The target is an LptE family protein from unclassified Flavobacteriales, possibly a single domain of it.

Target sequence: MKKFLYIPLILILSSCGFYTFSGASINADIKNIKIGYFINEAENFKANLDRDITQKLTDFIIEQTDLSVNSNNYEIEINGKIISYDISPISISSNDFANQNRLSISVNVDFKNYINEKENYNQNFTRYVDYKSDQNLEEIESELTDQILEEICVDIFNKTFVNW

Starting nanobody binder, numbered sequentially rather than by an antibody scheme: QVQLVETGGGLVQAGGSLRLSCAASGNFSSFNKLGWFRQAPGKQRELVAAIFGSRFKLYADSVKGRFTISRDNTKGSVYLQMNSLKPEDTAVYYCAAKESVDEYDPESYWGRGTQVTVSS

The two are predicted to dock like this:
Amino acid sequence: MKKFLYIPLILILSSCGFYTFSGASINADIKNIKIGYFINEAENFKANLDRDITQKLTDFIIEQTDLSVNSNNYEIEINGKIISYDISPISISSNDFANQNRLSISVNVDFKNYINEKENYNQNFTRYVDYKSDQNLEEIESELTDQILEEICVDIFNKTFVNW
Amino acid sequence: QVQLVETGGGLVQAGGSLRLSCAASGNFSSFNKLGWFRQAPGKQRELVAAIFGSRFKLYADSVKGRFTISRDNTKGSVYLQMNSLKPEDTAVYYCAAKESVDEYDPESYWGRGTQVTVSS
């Protein structure tokens, strides 16, 4: 006769599962972040752009927050990919030559908060810098990309942590 | 109904200190984002400090190293310790709380503010 054993089990299942709040949903501490290595999907690109943005974002978060970067134990996660690296003329002189070029970088960021999924987002971030068309890009490219990536990291940070 | 009430504002000389307190009614432990904003006359409201959960803290560059945010779940309060105050810190300071970033305003909760005035 198995009737008495199943009745208590059914009552336990119907009542206890809904009262268990994970600490993550009420009193969760956000202590650790995983920062995924950025995947470079741009058709045109500067070498090491993926390493450079990953490093710069990691350093920015470490400097500006009390978070620890931890790939094995984390409450929040940023993954990104470089989706474009573009150089375009932006002005034309009276002699039909461009006076300036625009270097533009776009990234896609996927942010997950495993404690509060309403904070999740997927968003593109785009920044650019203009430079004179007679400049040698090989000589200035590292400086220009460094500036753009810093601005992108600030935008990611503001979206992730500062927006109310 | 969540209500946030700021206290601890006032007049202080430059170099002085103040501690702001924000008492929250309701279920304080459910707020995963608490913060202090300020607005000076003629300027836009700006973030001063935020705390996520019990440990993760953010500071505006202008206050970093001088201000400290903390929370006390037992008292249902969030604090802003302000040291080495400057005249530029003069503003109305607002306490803010939110349960979800994705539902930013109008579901954010804001206090009425407390005046901080730093004299030279």

All structures and binding changes here are computer predictions for each variant, and none has been measured.

## Variant 1

Q: Binder K98 rests against target W164, and binder D102 grazes target K118, both from CDR3. Is the K98->F + D102->E variant predicted to bind more tightly than the starting design?

A: No, less tightly. It has no reliable modelled position on the target, so neither mutation can be singled out. The starting design remains the working design.

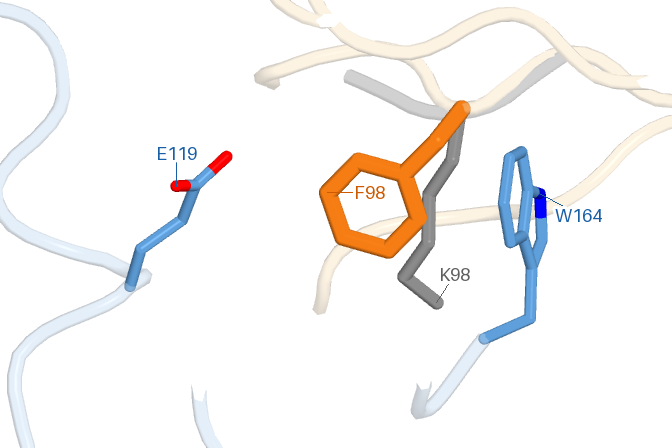
K98->F is overlaid on the earlier pose near target E119 and W164, with the old side chain gray, the new one orange and target residues blue. Throughout, dashed lines are the polar contacts of just the one model drawn; only those that persist from model to model count as bonds in the text.

## Variant 2

Q: In CDR2, binder S54 hydrogen-bonds to target D29, and binder R55 lies against target K31. In CDR3, V101 contacts target E119. How does S54->Y + R55->E + V101->H rate as a modification?

A: Harmful to predicted binding, and it is dropped. No dependable pose emerges. Tyrosine may be too bulky for the serine's place, but any of the three mutations could be responsible.

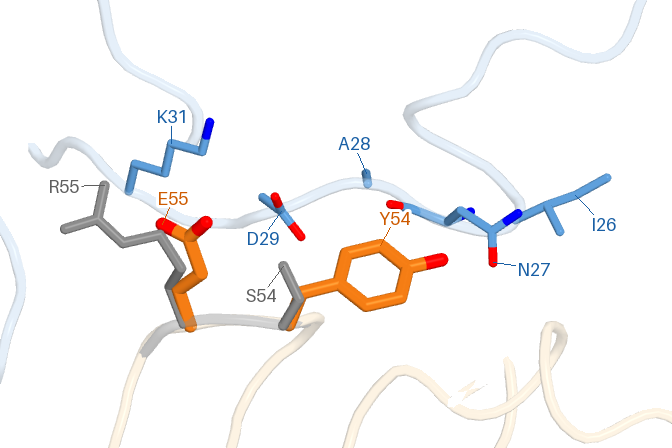
S54->Y + R55->E is overlaid on the earlier pose beside target I26, N27, A28, D29 and K31.

## Variant 3

Q: Binder K98 lies against target W164, while its CDR3 neighbor E103 brushes target K118. Does K98->F + E103->D damage the interface?

A: Yes, predicted binding suffers, and the working design stays. The placement is again uncertain. Sharing K98->F with variant 1 makes that mutation a suspect, though neither variant isolates it.

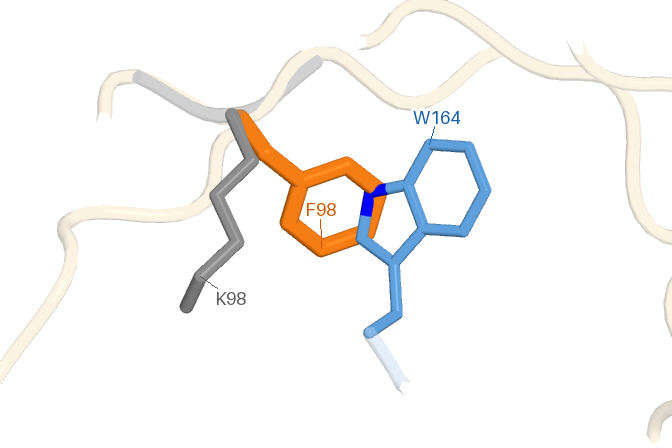
K98->F is overlaid on the earlier pose next to target W164.

## Variant 4

Q: In CDR1, binder S29 touches target I26, and binder N32 hydrogen-bonds to target E119. S108 in CDR3 only skims target W164. Is S29->N + N32->Y + S108->A positive, negative or null for affinity?

A: Positive, as predicted, and this becomes the working design. Binder Y32 sits against target I30 and N116 and hydrogen-bonds to N113. Binder N29 still meets target I26, while A108 has no lasting contact. The pose shifts, bringing binder R55 against target D29 and binder Y104 against target K118, but costing binder K33 its hydrogen bond to the target N163 backbone. Tyrosine plausibly helps by offering both a broad ring and a hydroxyl, although the gain belongs to the set.

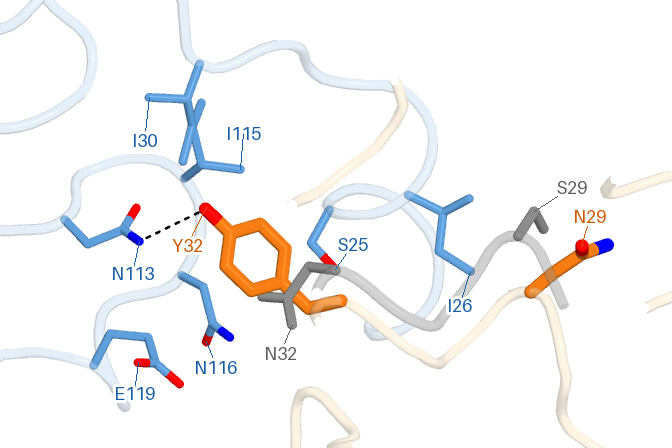
S29->N + N32->Y is shown among target I26, I30, N113, N116 and E119.

## Variant 5

Q: Binder K98 still contacts target W164, and binder V101 now grazes target K118. Weaker or stronger: the binder with K98->F + V101->S?

A: Much weaker in the prediction, so neither mutation is kept. With no trustworthy pose, the contacts cannot separate their effects.

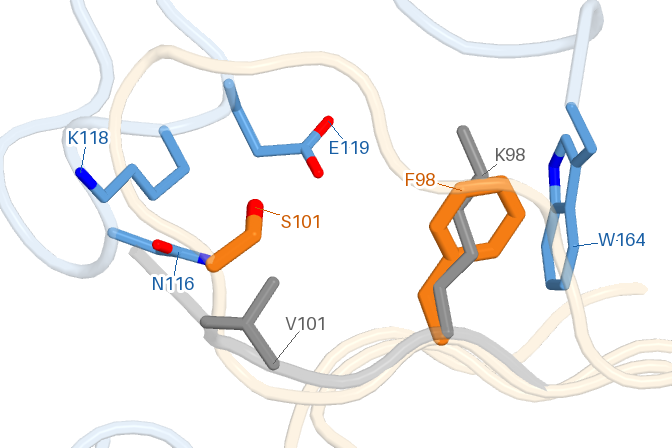
K98->F + V101->S is overlaid on the earlier pose near target N116, K118, E119 and W164.

## Variant 6

Q: Binder K98 leans on the ring of target W164. With K98->F alone, is binding predicted to be tighter than in the working design?

A: No, far less tight, and the lysine stays. This mutation is enough by itself to leave the pose unresolved. Pairing phenylalanine with tryptophan looks reasonable, but the site may need lysine's charge or its long, flexible chain.

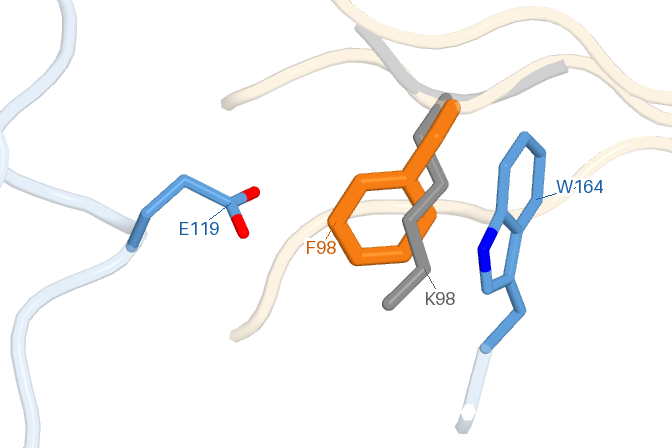
K98->F is overlaid on the earlier pose beside target E119 and W164.

## Variant 7

Q: Binder F31 in CDR1 brushes target I26, and binder F52 in CDR2 rests on target F161. How does F31->L + F52->I rate as a modification?

A: Beneficial to predicted binding, and both are carried forward. Binder L31 forms a backbone-to-backbone hydrogen bond with target I26, while binder I52 only skims target I30 and F161. Binder Y32 gains contact with target A24, and binder S54 meets target N27 and bonds backbone to backbone with I26. Binder L58 loses target F161. The smaller side chains may let the loops settle closer to the target's backbone, though their separate roles are unknown.

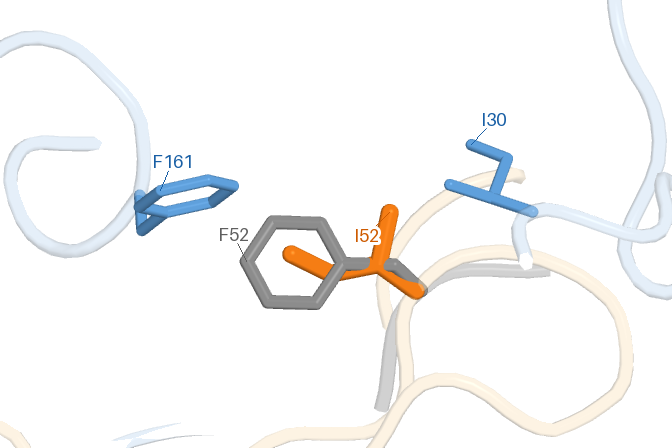
F52->I is shown with target I30 and F161.

## Variant 8

Q: Binder K57 in CDR2 hydrogen-bonds through its backbone to target D66. Does K57->I damage the interface?

A: Yes, predicted binding suffers badly, and the mutation is dropped. No reliable pose remains. Isoleucine could in principle make the same backbone bond, so that contact does not explain the loss. Its branching may strain the loop, or the positive charge may matter near the acidic D66.

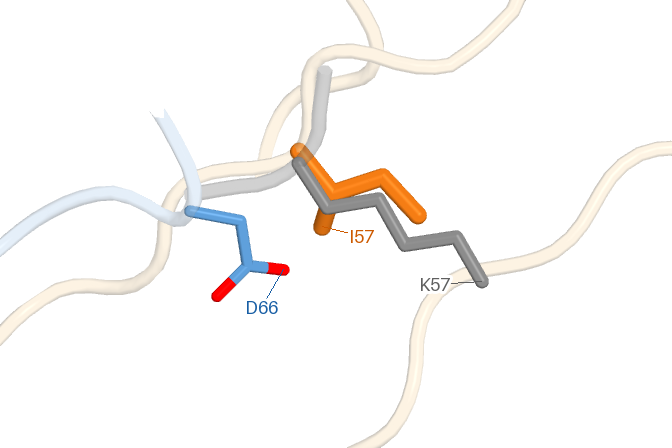
K57->I is shown beside target D66.

## Variant 9

Q: Binder I52 lightly contacts target I30 and F161, and binder V101 grazes target S22, G23 and K118. Is I52->L + V101->L positive, negative or null for affinity?

A: Strongly negative in the prediction, so the working design stands. The binder cannot be placed with confidence. Both mutations remove a branch next to the backbone, which could alter loop shape, but neither is tested alone.

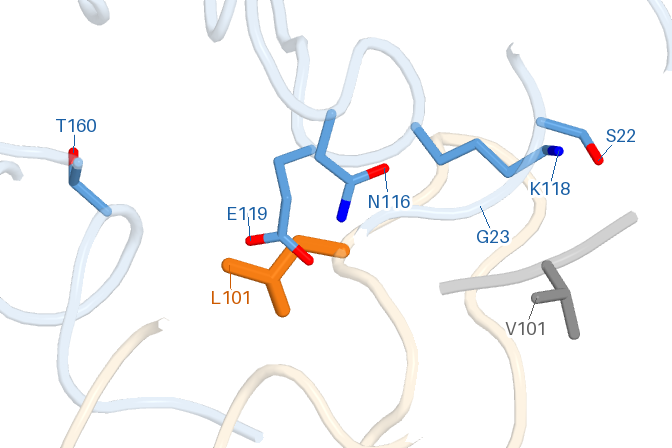
V101->L is overlaid on the earlier pose near target S22, G23, K118 and E119.

## Variant 10

Q: Binder F56 in CDR2 nestles among target I30, T65, L67 and F161. Weaker or stronger: the binder with F56->L?

A: Stronger, by prediction, and it becomes the working design. Binder L56 keeps only target I30 and L67, but its neighbors gain. Binder K57 and Y59 form backbone-to-backbone hydrogen bonds with target D66 and Q64, respectively, and binder L58 reaches target T65. Leucine probably preserves the hydrophobic fit while letting the two backbones approach.

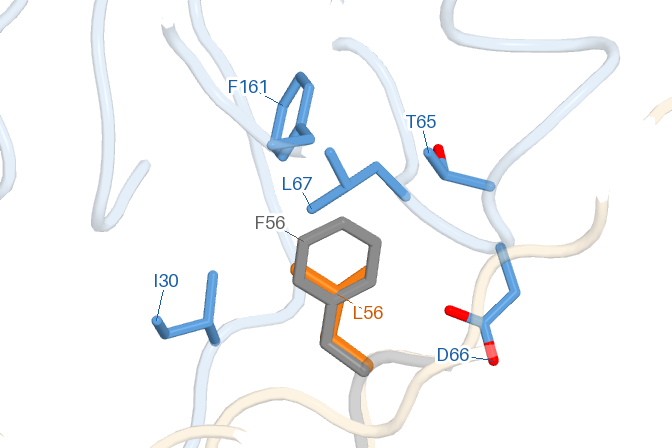
F56->L is shown among target I30, T65, D66, L67 and F161.

## Variant 11

Q: Binder N29 lies against target I26, and binder D102 brushes target S22 and K118. Is the N29->L + D102->E variant predicted to bind more tightly than the working design?

A: Yes, more tightly, and both mutations are kept. Binder L29 stays against target I26 and adds a backbone-to-backbone hydrogen bond with it. Binder E102 hydrogen-bonds through its backbone to target K118. Binder L56 gains contact with target D66, while binder K57 loses one of its bonds to D66 and binder Y32 leaves target E119. Leucine seems a natural partner for the hydrophobic I26, but the credit cannot be divided.

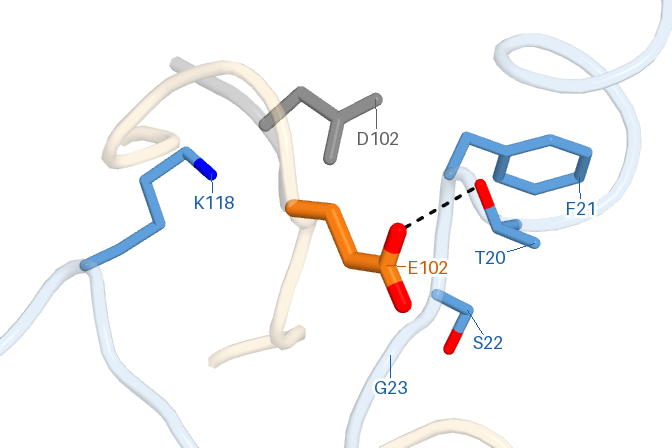
D102->E is shown near target T20, F21, S22, G23 and K118.

## Variant 12

Q: Binder S54 touches target N27 and hydrogen-bonds to the backbone of target I26 and A28. How does S54->E rate as a modification?

A: Very harmful to predicted binding, so the serine stays. Binder E54 loses those bonds and merely skims target N27, A28 and D29. Binder F28 and L29 also lose target I26, and new contacts of binder Y32 with target E119 and binder I52 with target F161 do not compensate. Glutamate is probably too large here, and target D29 may repel it.

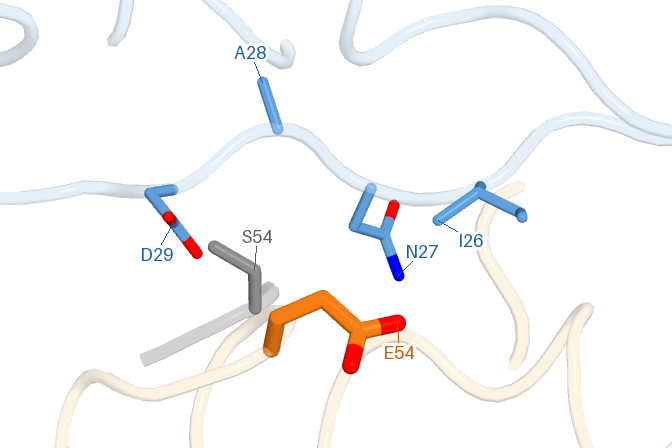
S54->E is shown beside target I26, N27, A28 and D29.

## Variant 13

Q: Binder K98 now makes only glancing contact with target W164. Does K98->F damage this interface?

A: Yes, predicted binding suffers greatly, and it is dropped. The pose is once more uncertain. Such a light contact hardly explains the loss, so the lysine may be supporting CDR3's shape.

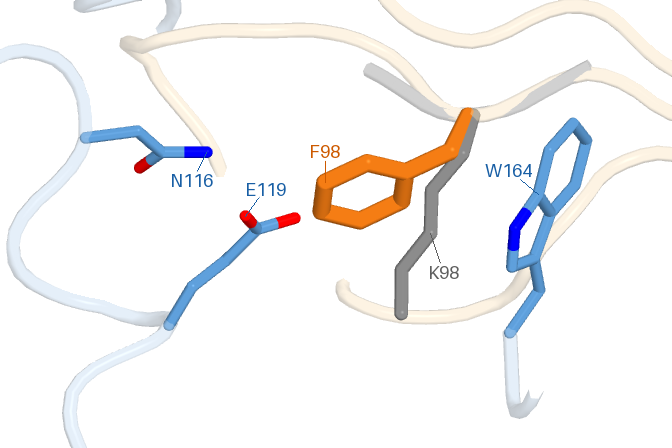
K98->F is overlaid on the earlier pose near target N116, E119 and W164.

## Variant 14

Q: Binder S54 bonds to the backbone of target I26 and A28, and binder R55 lies against the similarly charged target K31. Binder E103 brushes target T20, F21 and K118. Is S54->E + R55->S + E103->D positive, negative or null for affinity?

A: Strongly negative, as modelled, and none is kept. Binder S55 removes the positive charge near target K31 and hydrogen-bonds to target D29, while D103 has no lasting contact. Binder E54 touches target N27 and D29 without serine's bonds. Binder F28 and L29 again lose target I26, despite gains at target E119 and F161. The resemblance to variant 12 suggests that S54->E is the main cause.

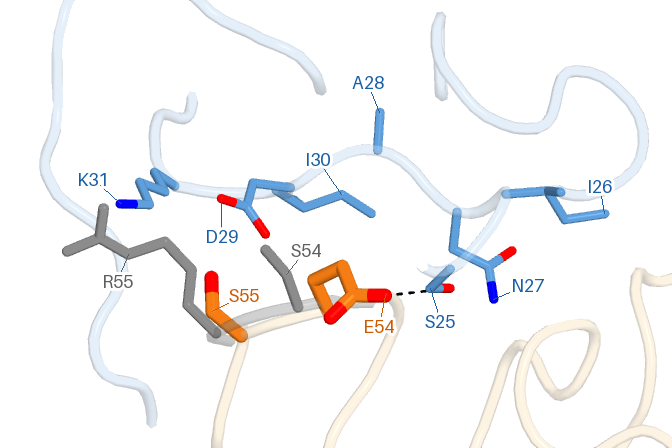
S54->E + R55->S is shown with target I26, N27, A28, D29 and K31.

## Variant 15

Q: Binder K98 just reaches target W164. Weaker or stronger: the binder with K98->Q?

A: Predicted to be much weaker, so the lysine stays. Binder Q98 still grazes W164, but binder F28 loses target I26, and binder L29 and L31 lose their backbone bonds to it. Added CDR2 contacts with target F161 and D66 do not make up for this. Since flexible glutamine and rigid phenylalanine both fare poorly, lysine's charge or reach may help hold the binding loops in place.

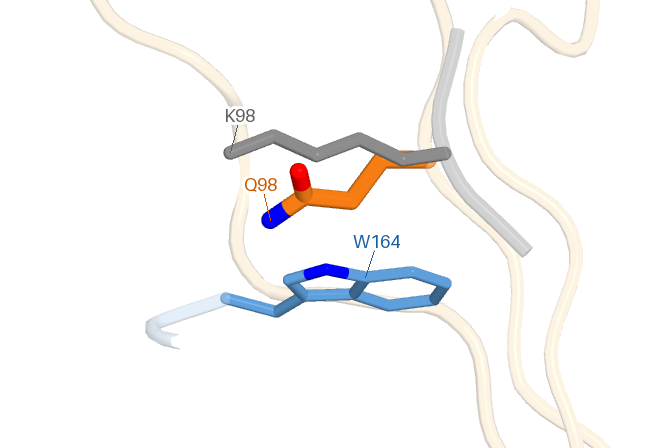
K98->Q is shown next to target W164.

## What this target wants

Variant 11 is the best design, with a confident modelled interface and far better predicted binding than the start. It carries S29->L + F31->L + N32->Y + F52->I + F56->L + D102->E + S108->A.

Final sequence: QVQLVETGGGLVQAGGSLRLSCAASGNFLSLYKLGWFRQAPGKQRELVAAIIGSRLKLYADSVKGRFTISRDNTKGSVYLQMNSLKPEDTAVYYCAAKESVEEYDPEAYWGRGTQVTVSS

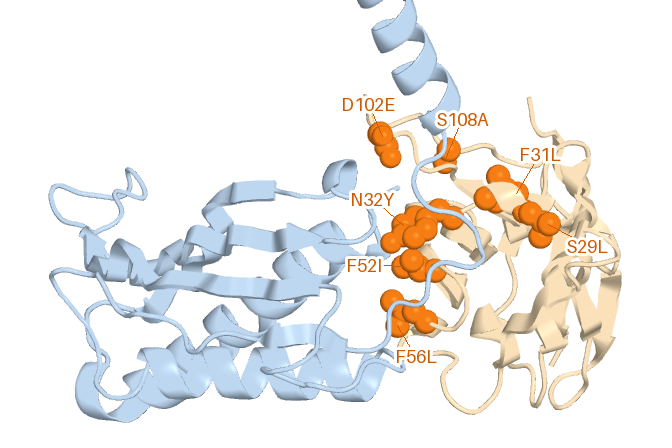
The final complex shows the target in pale blue, the binder in pale orange and the side chains that differ from the start as orange spheres.

The predictions favor a close fit to the target's loop backbones. Around target I26, that means hydrophobic binder F28, L29 and L34, with backbone bonds from L29, L31 and a small S54. Binder Y32 supplies a ring against target A24, A28, I30 and N116, and a hydrogen bond to N113. Leucine at binder 56 suits target I30 and L67, while binder K57 and Y59 pair with the backbone of target D66 and Q64.

Binder K33, F37, A50 and A96 surround target W164, and K33 also forms a salt bridge with target E119. In CDR3, S100, V101 and E102 meet target F21, G23, A24, N116 and K118.

The predictions favor aliphatic over aromatic side chains at binder 56 and, as a pair, at 31 and 52. They also favor keeping both K57 and K98. Avoid glutamate at 54, isoleucine at 57, phenylalanine or glutamine at 98, and trading the hold on target I26 for extra contacts elsewhere.